Mutating a nanobody against a Micrococcales anti-anti-sigma factor

The starting design is a 113-residue nanobody that sits against helices and neighbouring loops of an anti-anti-sigma factor from Micrococcales, possibly one domain of the full protein. None of these binders has been made or tested, so structures and binding effects alike are predictions. Numbering runs sequentially along each chain, not by an antibody scheme.

Target: MPDANSSGQPSRSAGGGRAETGTVQTLLESAYTRLVLSGEVDVALSEELTEAVAEAEAAGLPVRVDVRHVQFMDSSGIALLARLASRTPGRLTLIRPPDVVRFLLEVTRIGDLVDIVEEEPADQGA

Starting nanobody: DVQLQASGGGSVQAGGSLRLSCVASQNTEDFLEMGWYRQVPGSQRERVALIIRGYINYAGSVEGRFTISRDNAKNSIYLQMNNLKPEDSAVYYCRAFKDGDYWGQGTQVTVSS

A model of the two together, with the target as the first chain:
Amino acid sequence: MPDANSSGQPSRSAGGGRAETGTVQTLLESAYTRLVLSGEVDVALSEELTEAVAEAEAAGLPVRVDVRHVQFMDSSGIALLARLASRTPGRLTLIRPPDVVRFLLEVTRIGDLVDIVEEEPADQGA
Amino acid sequence: DVQLQASGGGSVQAGGSLRLSCVASQNTEDFLEMGWYRQVPGSQRERVALIIRGYINYAGSVEGRFTISRDNAKNSIYLQMNNLKPEDSAVYYCRAFKDGDYWGQGTQVTVSS
Repeated sequence: MPDANSSGQPSRSAGGGRAETGTVQTLLESAYTRLVLSGEVDVALSEELTEAVAEAEAAGLPVRVDVRHVQFMDSSGIALLARLASRTPGRLTLIRPPDVVRFLLEVTRIGDLVDIVEEEPADQGA
Repeated sequence: DVQLQASGGGSVQAGGSLRLSCVASQNTEDFLEMGWYRQVPGSQRERVALIIRGYINYAGSVEGRFTISRDNAKNSIYLQMNNLKPEDSAVYYCRAFKDGDYWGQGTQVTVSS
């Protein structure tokens, strides 16, 4: 991804004039920890994101992050992905990243640390 | 230790313009993100405009009216705010992110009808 000093603007989904509040949900499953992110994952979620990382670290299981409903993320969301990739077992799996997330993974090079899947693997606990 | 100095706020009538500036104590290319956030009393801070590497993002409510820019030689980012509306009134904060968050002290923007 080029390091541009000018305004390079990928397309944005603005949604009918209202930003959707971001959410994060942590689900502890038998073989992995699932995080579900939605909406605009940004600084307004900082406490929830910090808690989600702590829960995933404490569980000590591989992590799957479902990002299909993410509309955007700022550095808070990007930092969550980086911390998960470095602090939980195995390679981090991202499920169905939309184009905006894919672009952010490229410009930050976090894409090198994660596995991207379009369909959630069936049961990989075997 | 990163320090950020935000300035340029003030009072203006609806339809007017303001330009915010934020000077960082180190080169702006050192940060993953630099940008502007704003906060109305009683609410959480919300994203306004930011630069992540070369990628620029605007909140939908300001797109087309605000422009973020960067001048690396001056360790600065700017927010040009045109066609201001009363709902743009807030304290505007400059943010820089590297291994953690750094915030400026904020600058008040007040838009009267």

The binder's CDR2 covers a hydrophobic surface: Leu50, Ile52, Tyr55 and Asn57 lie against target Phe72, Ile78, Phe103 and Leu104 between them, and Arg53 touches target Val107. In CDR1, Leu32 rests on target Thr108, while Glu33 hydrogen-bonds to target Ser75, close to the like charge of target Asp74. That aspartate pairs with CDR3 Arg95 and framework Tyr37, and framework Arg47 forms salt bridges with target Glu40 and Asp42. Each step mutates the template, meaning the best design so far.

With Arg53→Lys/Tyr55→Arg, the binder is predicted to hold the target more firmly. Lys53 keeps the contact with target Val107 and adds Phe103. Arg55 gives up the tyrosine's packing on target Phe72 and Leu104, but stays on Phe103 and forms a salt bridge with Asp99. Long cationic side chains plausibly suit a hydrophobic patch with an acidic rim, though the pose also shifts and neither mutation can take the credit alone. This becomes the template.

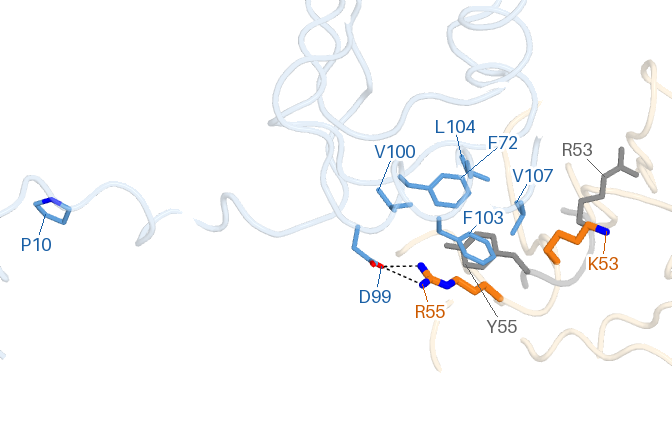
Arg53→Lys/Tyr55→Arg near target Asp99, Phe103 and Val107, with old side chains gray, new ones orange and target residues blue. In every panel, a dashed line is a polar contact in that particular model; some don't hold up in repeat predictions, and the text doesn't count them.

Next is Leu32→Arg/Glu33→Tyr, and the computed verdict is a large loss. In the template, Leu32 lies on target Ile78 and Thr108, and Glu33 bonds to Ser75. The variant has no reliable pose, so I can only suspect that the larger side chains fit poorly here.

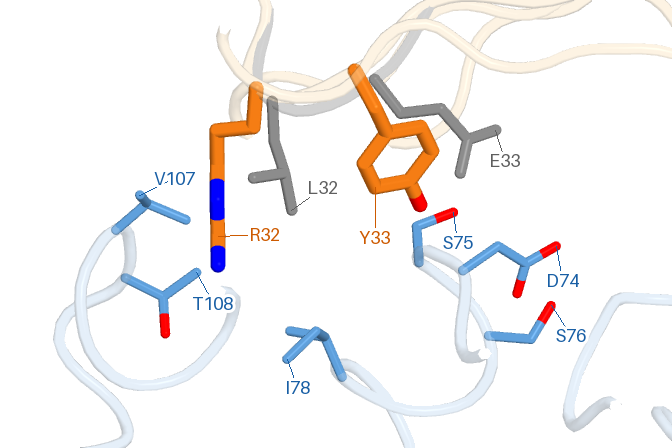
Leu32→Arg/Glu33→Tyr overlaid on the template's pose, near target Asp74, Ser75, Ile78 and Thr108.

Glu33→Pro/Asn57→Phe is worth a look, because it is predicted to impair binding severely. Proline cannot reproduce the glutamate's side-chain hydrogen bonds to target Ser75, and phenylalanine puts a large ring where a small amide touched target Phe72. Either could be responsible, and the model finds no convincing placement that would tell us more.

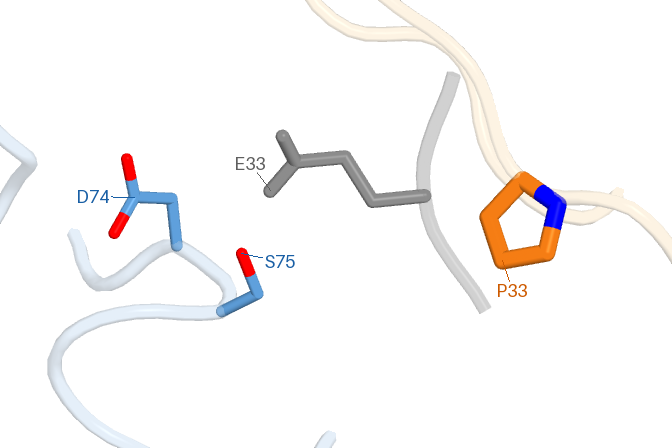
Glu33→Pro overlaid on the template's pose, beside target Asp74 and Ser75.

Predicted binding after Leu50→Thr/Arg55→Tyr deteriorates. The shorter Thr50 only grazes target Phe72, which leucine covered, and Tyr55 keeps Phe103 but loses the bridge to Asp99. Binder Ile52 also trades target Phe72 for Leu104, and Lys53 leaves Phe103. Thinner coverage of the two target phenylalanines is one reasonable explanation.

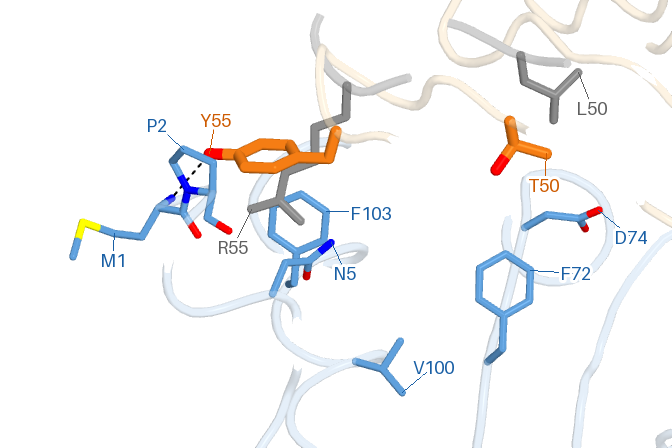
Leu50→Thr/Arg55→Tyr with target Phe72, Asp74, Val100 and Phe103.

For the binder carrying Leu32→His/Asn57→Tyr, the modelled association is strongly disfavored relative to the template. His32 loses target Ile78, keeps Thr108 and hydrogen-bonds to the Val107 backbone, while Tyr57 adds Val100 to its Phe72 contact. The pose shifts, moving binder Ile52 off target Asp74 and onto Phe103 and Leu104. These contacts don't explain so large a drop.

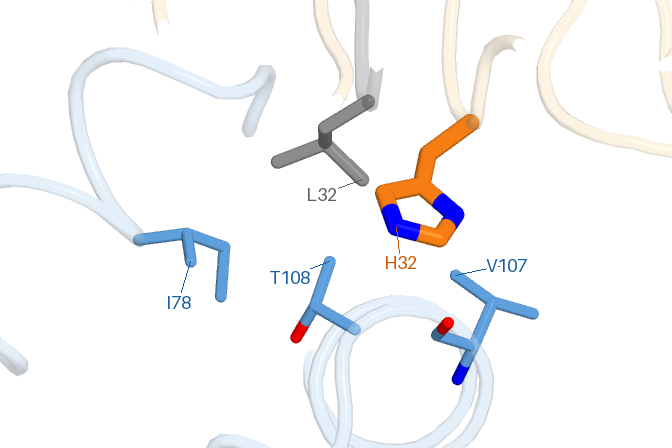
Leu32→His with target Ile78, Val107 and Thr108.

With Leu50→His/Asp101→Asn, the binder is expected to hold the target much less firmly. His50 still lies on target Phe72, and Asn101 brushes Val43 and Ser46 instead of Ser75. The pose moves, and binder Ile52 and Lys53 lose target Phe72 and Phe103 respectively. A polar ring may be a poor substitute for leucine here, though the pair leaves that unproven.

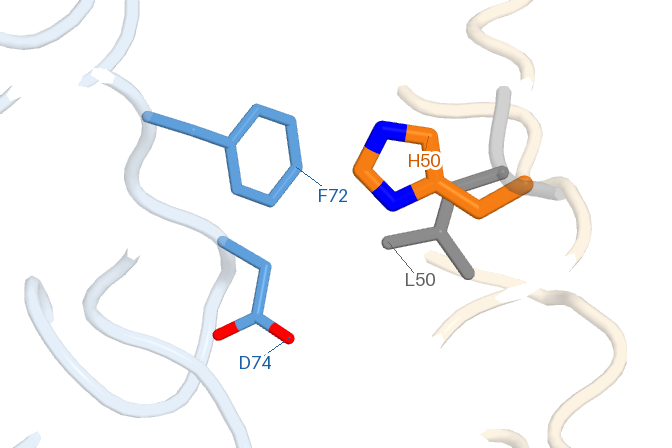
Leu50→His beside target Phe72 and Asp74.

For Glu33→Lys alone, the computed verdict is a large loss. Swapping in a positive charge beside target Asp74 looks sensible on paper, yet the variant has no dependable pose. My inference is that the glutamate's fit and hydrogen bonding at target Ser75 matter more than the nearby repulsion. Lysine might also sit badly near the binder's own Arg95.

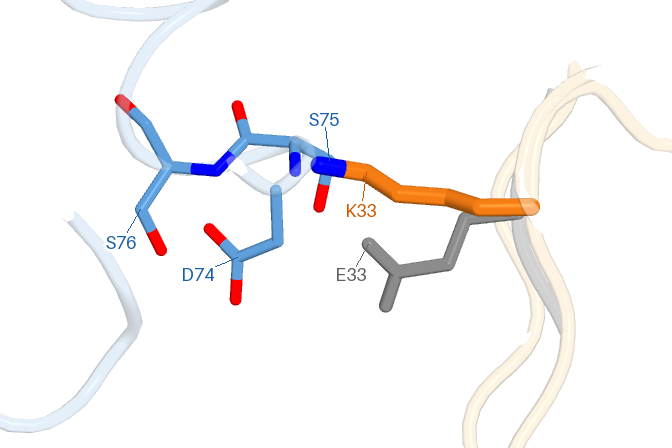
Glu33→Lys overlaid on the template's pose, near target Asp74, Ser75 and Ser76.

Asp101→Val deserves a look, since it leaves predicted binding about where it was. This CDR3 aspartate only skims target Ser75, and valine makes no lasting contact. Binder Gln44 also comes off target Ala44 at no evident cost. Position 101 seems peripheral in this template, which keeps its aspartate.

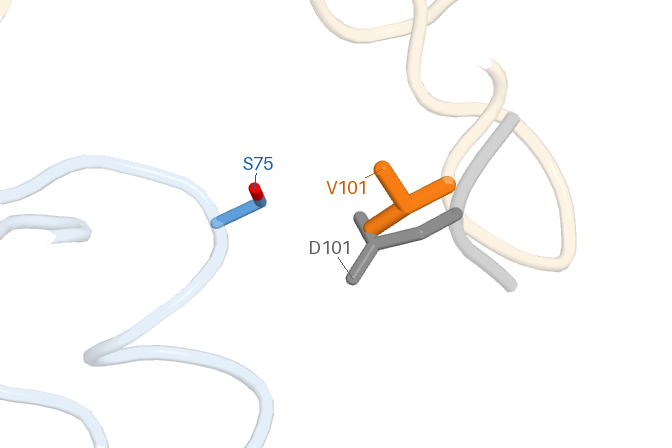
Asp101→Val near target Ser75.

After Ile52→His/Arg55→Leu, modelled binding deteriorates sharply. The template has Ile52 against target Phe72 and Asp74, and Arg55 on Asp99 and Phe103. The pair makes the first position more polar and strips the charge from the second, but without a trustworthy pose the contacts can't apportion blame.

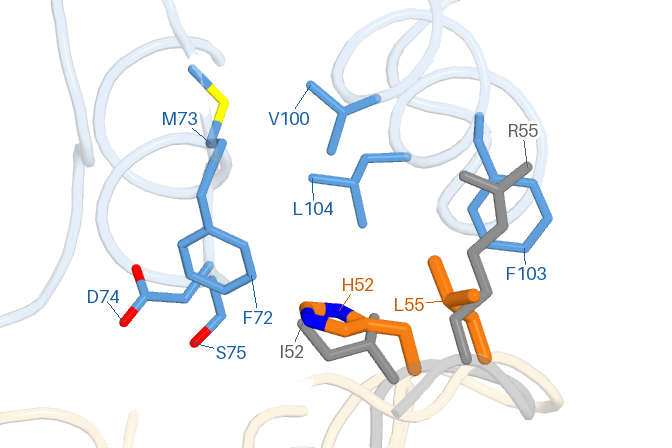
Ile52→His/Arg55→Leu near target Phe72, Asp74 and Phe103.

With Ile52→Val/Asn57→Leu, association is predicted to be heavily disfavored against the template. Both original residues touch target Phe72, and the variant cannot be placed with confidence. Valine may leave a gap, or leucine may lack something the amide supplies. Each replacement of binder Asn57 so far has fared badly, but always alongside another mutation.

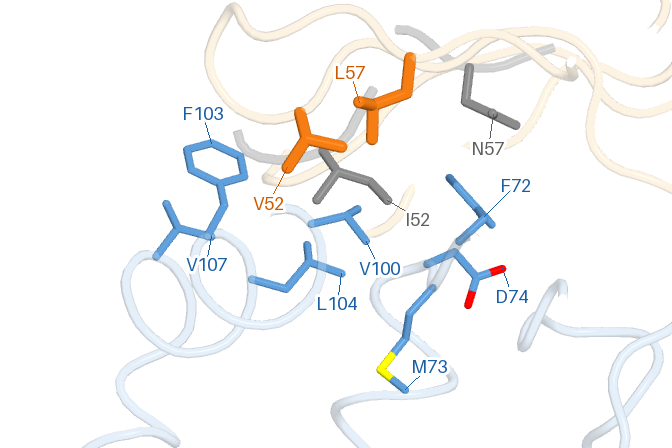
Ile52→Val/Asn57→Leu around target Phe72, Asp74 and Leu104.

With Glu33→Gln/Arg55→Asp, the binder holds the target far less firmly in the prediction. Gln33 removes the like charge beside target Asp74, but keeps only the bond to the Ser75 backbone. Asp55 has no stable contact where arginine met target Asp99 and Phe103, and may be repelled by Asp99. The pose shifts too, carrying binder Leu32 from target Thr108 to Val107.

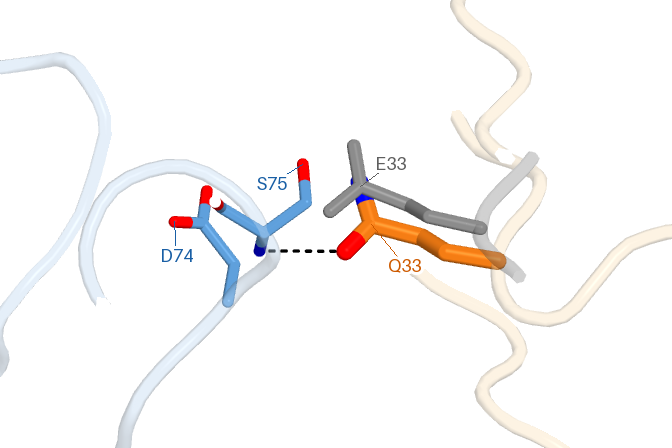
Glu33→Gln beside target Asp74 and Ser75.

Then comes Gly54→Asp/Arg95→Lys, where the computed verdict is a gain. Asp54 just brushes target Phe103, whereas glycine had no steady contact. Lys95 keeps the hydrogen bond to target Ser75 but loses the salt bridge with Asp74. The contacts don't account for the improvement, though they suggest that bridge is dispensable here. Both mutations enter the template.

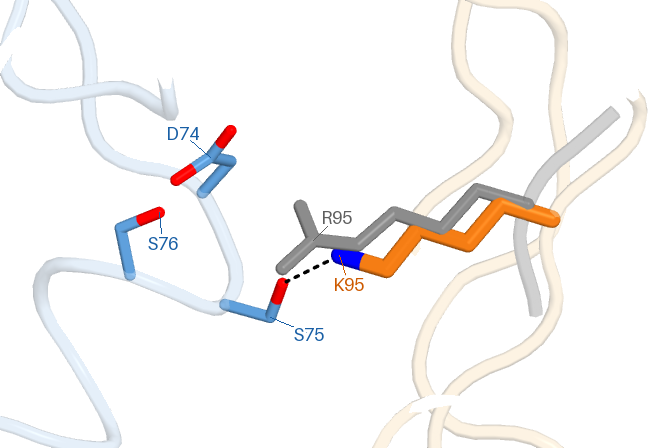
Arg95→Lys with target Asp74, Ser75 and Ser76.

Leu50→Tyr/Asp54→Leu merits attention because it is predicted to weaken binding greatly. Leu50 fits against target Phe72 and Asp74, where tyrosine may be too bulky, and Asp54 hardly meets the target, so leucine there might instead disturb the CDR2 turn. Both are guesses, since no credible pose emerges.

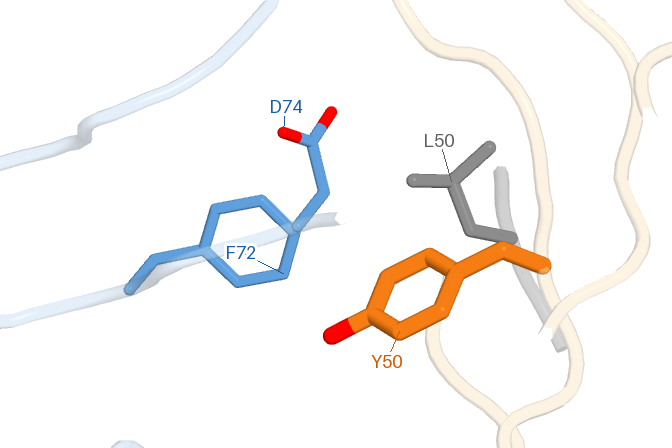
Leu50→Tyr beside target Phe72 and Asp74.

Expected binding after Lys53→Met/Asp54→Phe deteriorates steeply. Met53 touches target Phe103 and Val107 just as lysine did, and Phe54 now packs against Phe103, so the contacts offer no explanation. The two charged residues may help the loop's shape or solvation. Either way, adding hydrophobic surface beside a hydrophobic patch is no guarantee of a gain.

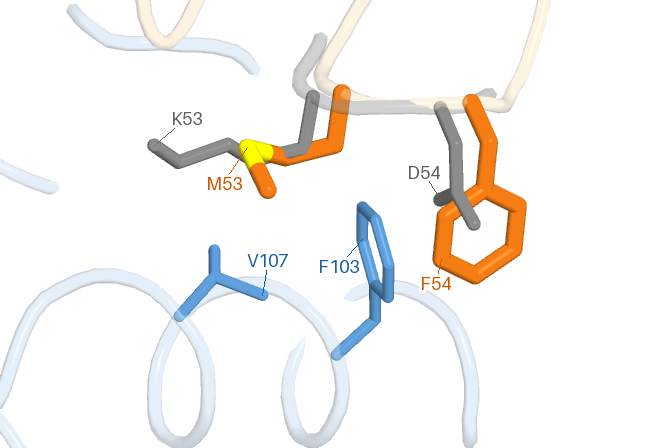
Lys53→Met/Asp54→Phe against target Phe103 and Val107.

For the binder carrying Ile52→Trp, the predicted association is favored over the template. Tryptophan keeps the isoleucine's contacts with target Phe72 and Asp74, extends to Ser75, Ile78, Leu104 and Thr108, and hydrogen-bonds to the Met73 backbone. The indole seems to span the gap between the target's loop and helices while offering a donor to the backbone. Binder Glu33 loses one bond to target Ser75 but keeps the backbone one, and binder Gln44 and Asp101 gain bonds to target Ala44 and Ser75. Trp52 joins the template.

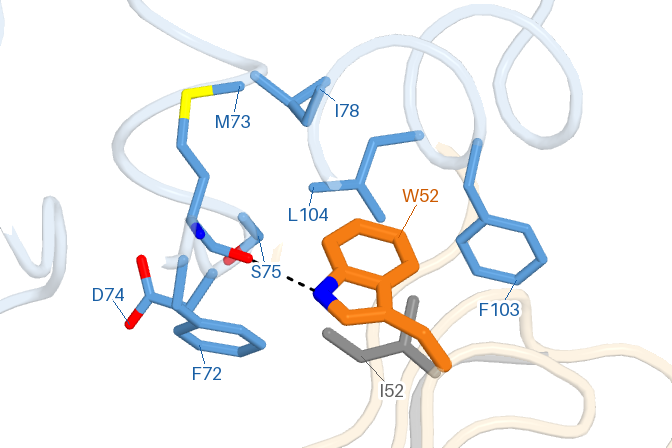
Ile52→Trp among target Phe72, Met73, Asp74, Ser75, Ile78 and Leu104.

With Arg55→Leu, the binder is predicted to hold the target about as firmly. The pose shifts and the bridge to target Asp99 disappears, but leucine still rests on Phe103. With Trp52 present, then, the charge seems optional. This also hints that histidine was the trouble in Ile52→His/Arg55→Leu, although that used a different template. Arg55 stays.

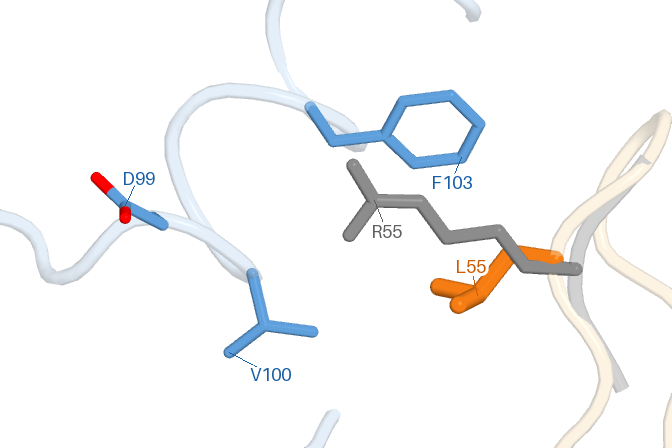
Arg55→Leu near target Asp99, Val100 and Phe103.

For Glu33→Tyr/Trp52→Leu, the computed verdict is a large loss, with no well-defined pose. Leucine lacks the indole's reach and its donor for the target's Met73 backbone, and tyrosine replaces the carboxylate that bonded to the Ser75 backbone. Two neighbouring interactions are disturbed at once, so their costs can't be separated.

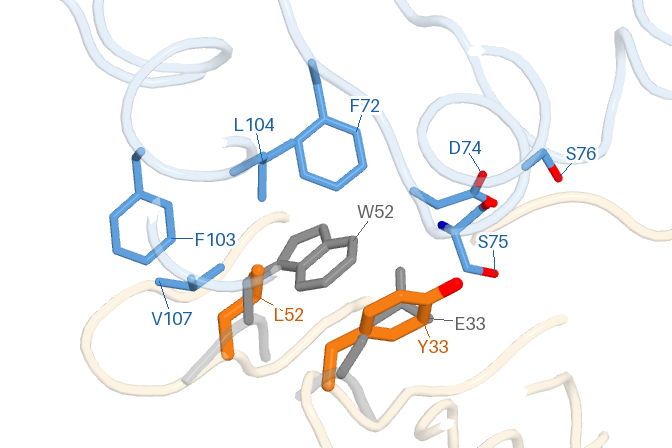
Glu33→Tyr/Trp52→Leu overlaid on the template's pose, near target Phe72, Asp74, Ser75 and Leu104.

Trp52→Tyr is worth examining, because it is predicted to impair binding severely. Tyrosine keeps target Phe72, Leu104 and the Met73 backbone bond, and adds Phe103, but loses Asp74, Ser75, Ile78 and Thr108. The pose shifts, and binder Glu33 stops packing on target Asp74. An aromatic ring with a donor is apparently not enough, which points to the indole's size and shape.

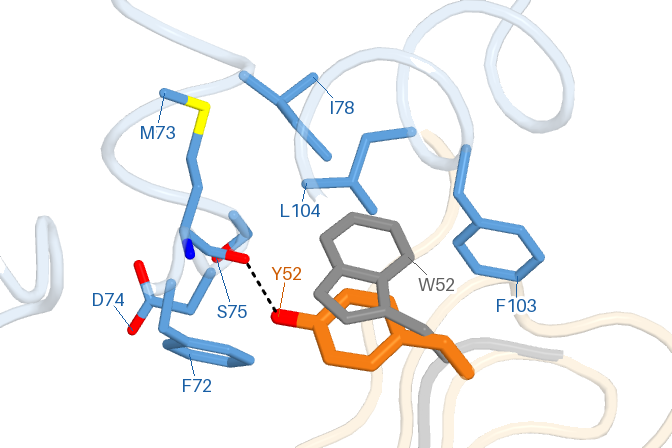
Trp52→Tyr among target Phe72, Met73, Ile78, Phe103 and Leu104.

The best design overall carries Ile52→Trp/Arg53→Lys/Gly54→Asp/Tyr55→Arg/Arg95→Lys. It is predicted to bind far better than the start, and its interface is modelled with confidence.

Final nanobody: DVQLQASGGGSVQAGGSLRLSCVASQNTEDFLEMGWYRQVPGSQRERVALIWKDRINYAGSVEGRFTISRDNAKNSIYLQMNNLKPEDSAVYYCKAFKDGDYWGQGTQVTVSS

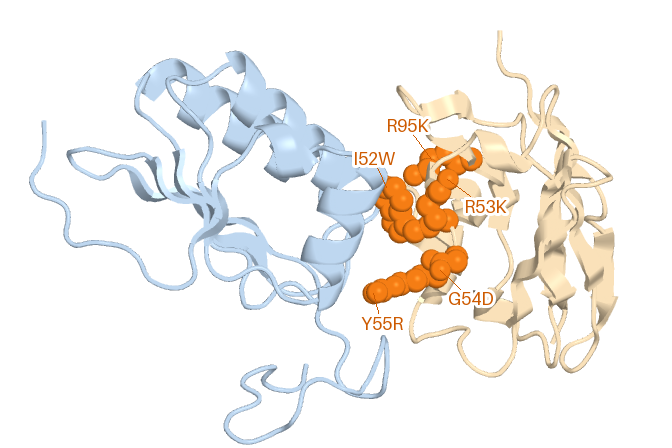
The whole final complex, with the target pale blue, the binder pale orange and side chains that differ from the start as orange spheres.

For this target, the predictions favor tryptophan at binder position 52, reaching from target Phe72 to Ile78, Leu104 and Thr108 and bonding to the Met73 backbone. They also favor keeping binder Glu33 at target Ser75, despite the neighbouring Asp74. Binder Leu32, Leu50 and Asn57 look best left as modest side chains on target Thr108 and Phe72, though they were only changed in pairs. Binder Tyr37 and Arg47, which meet target Asp74, Glu40 and Asp42, and Phe97, on target Ser75 and Ile78, are part of the interface but were never varied.

Around target Phe103 and Val107, the favored binder loop has Lys53 and Asp54, followed by a residue at 55 that covers Phe103, either arginine or, alongside Trp52, leucine. Lysine serves at binder position 95, and position 101 appears tolerant. The predictions argue against lysine at 33 and tyrosine at 52 and, less directly, against other replacements at 33, smaller residues at 52, rings or threonine at 50, aspartate at 55 and a hydrophobic pair at 53 and 54.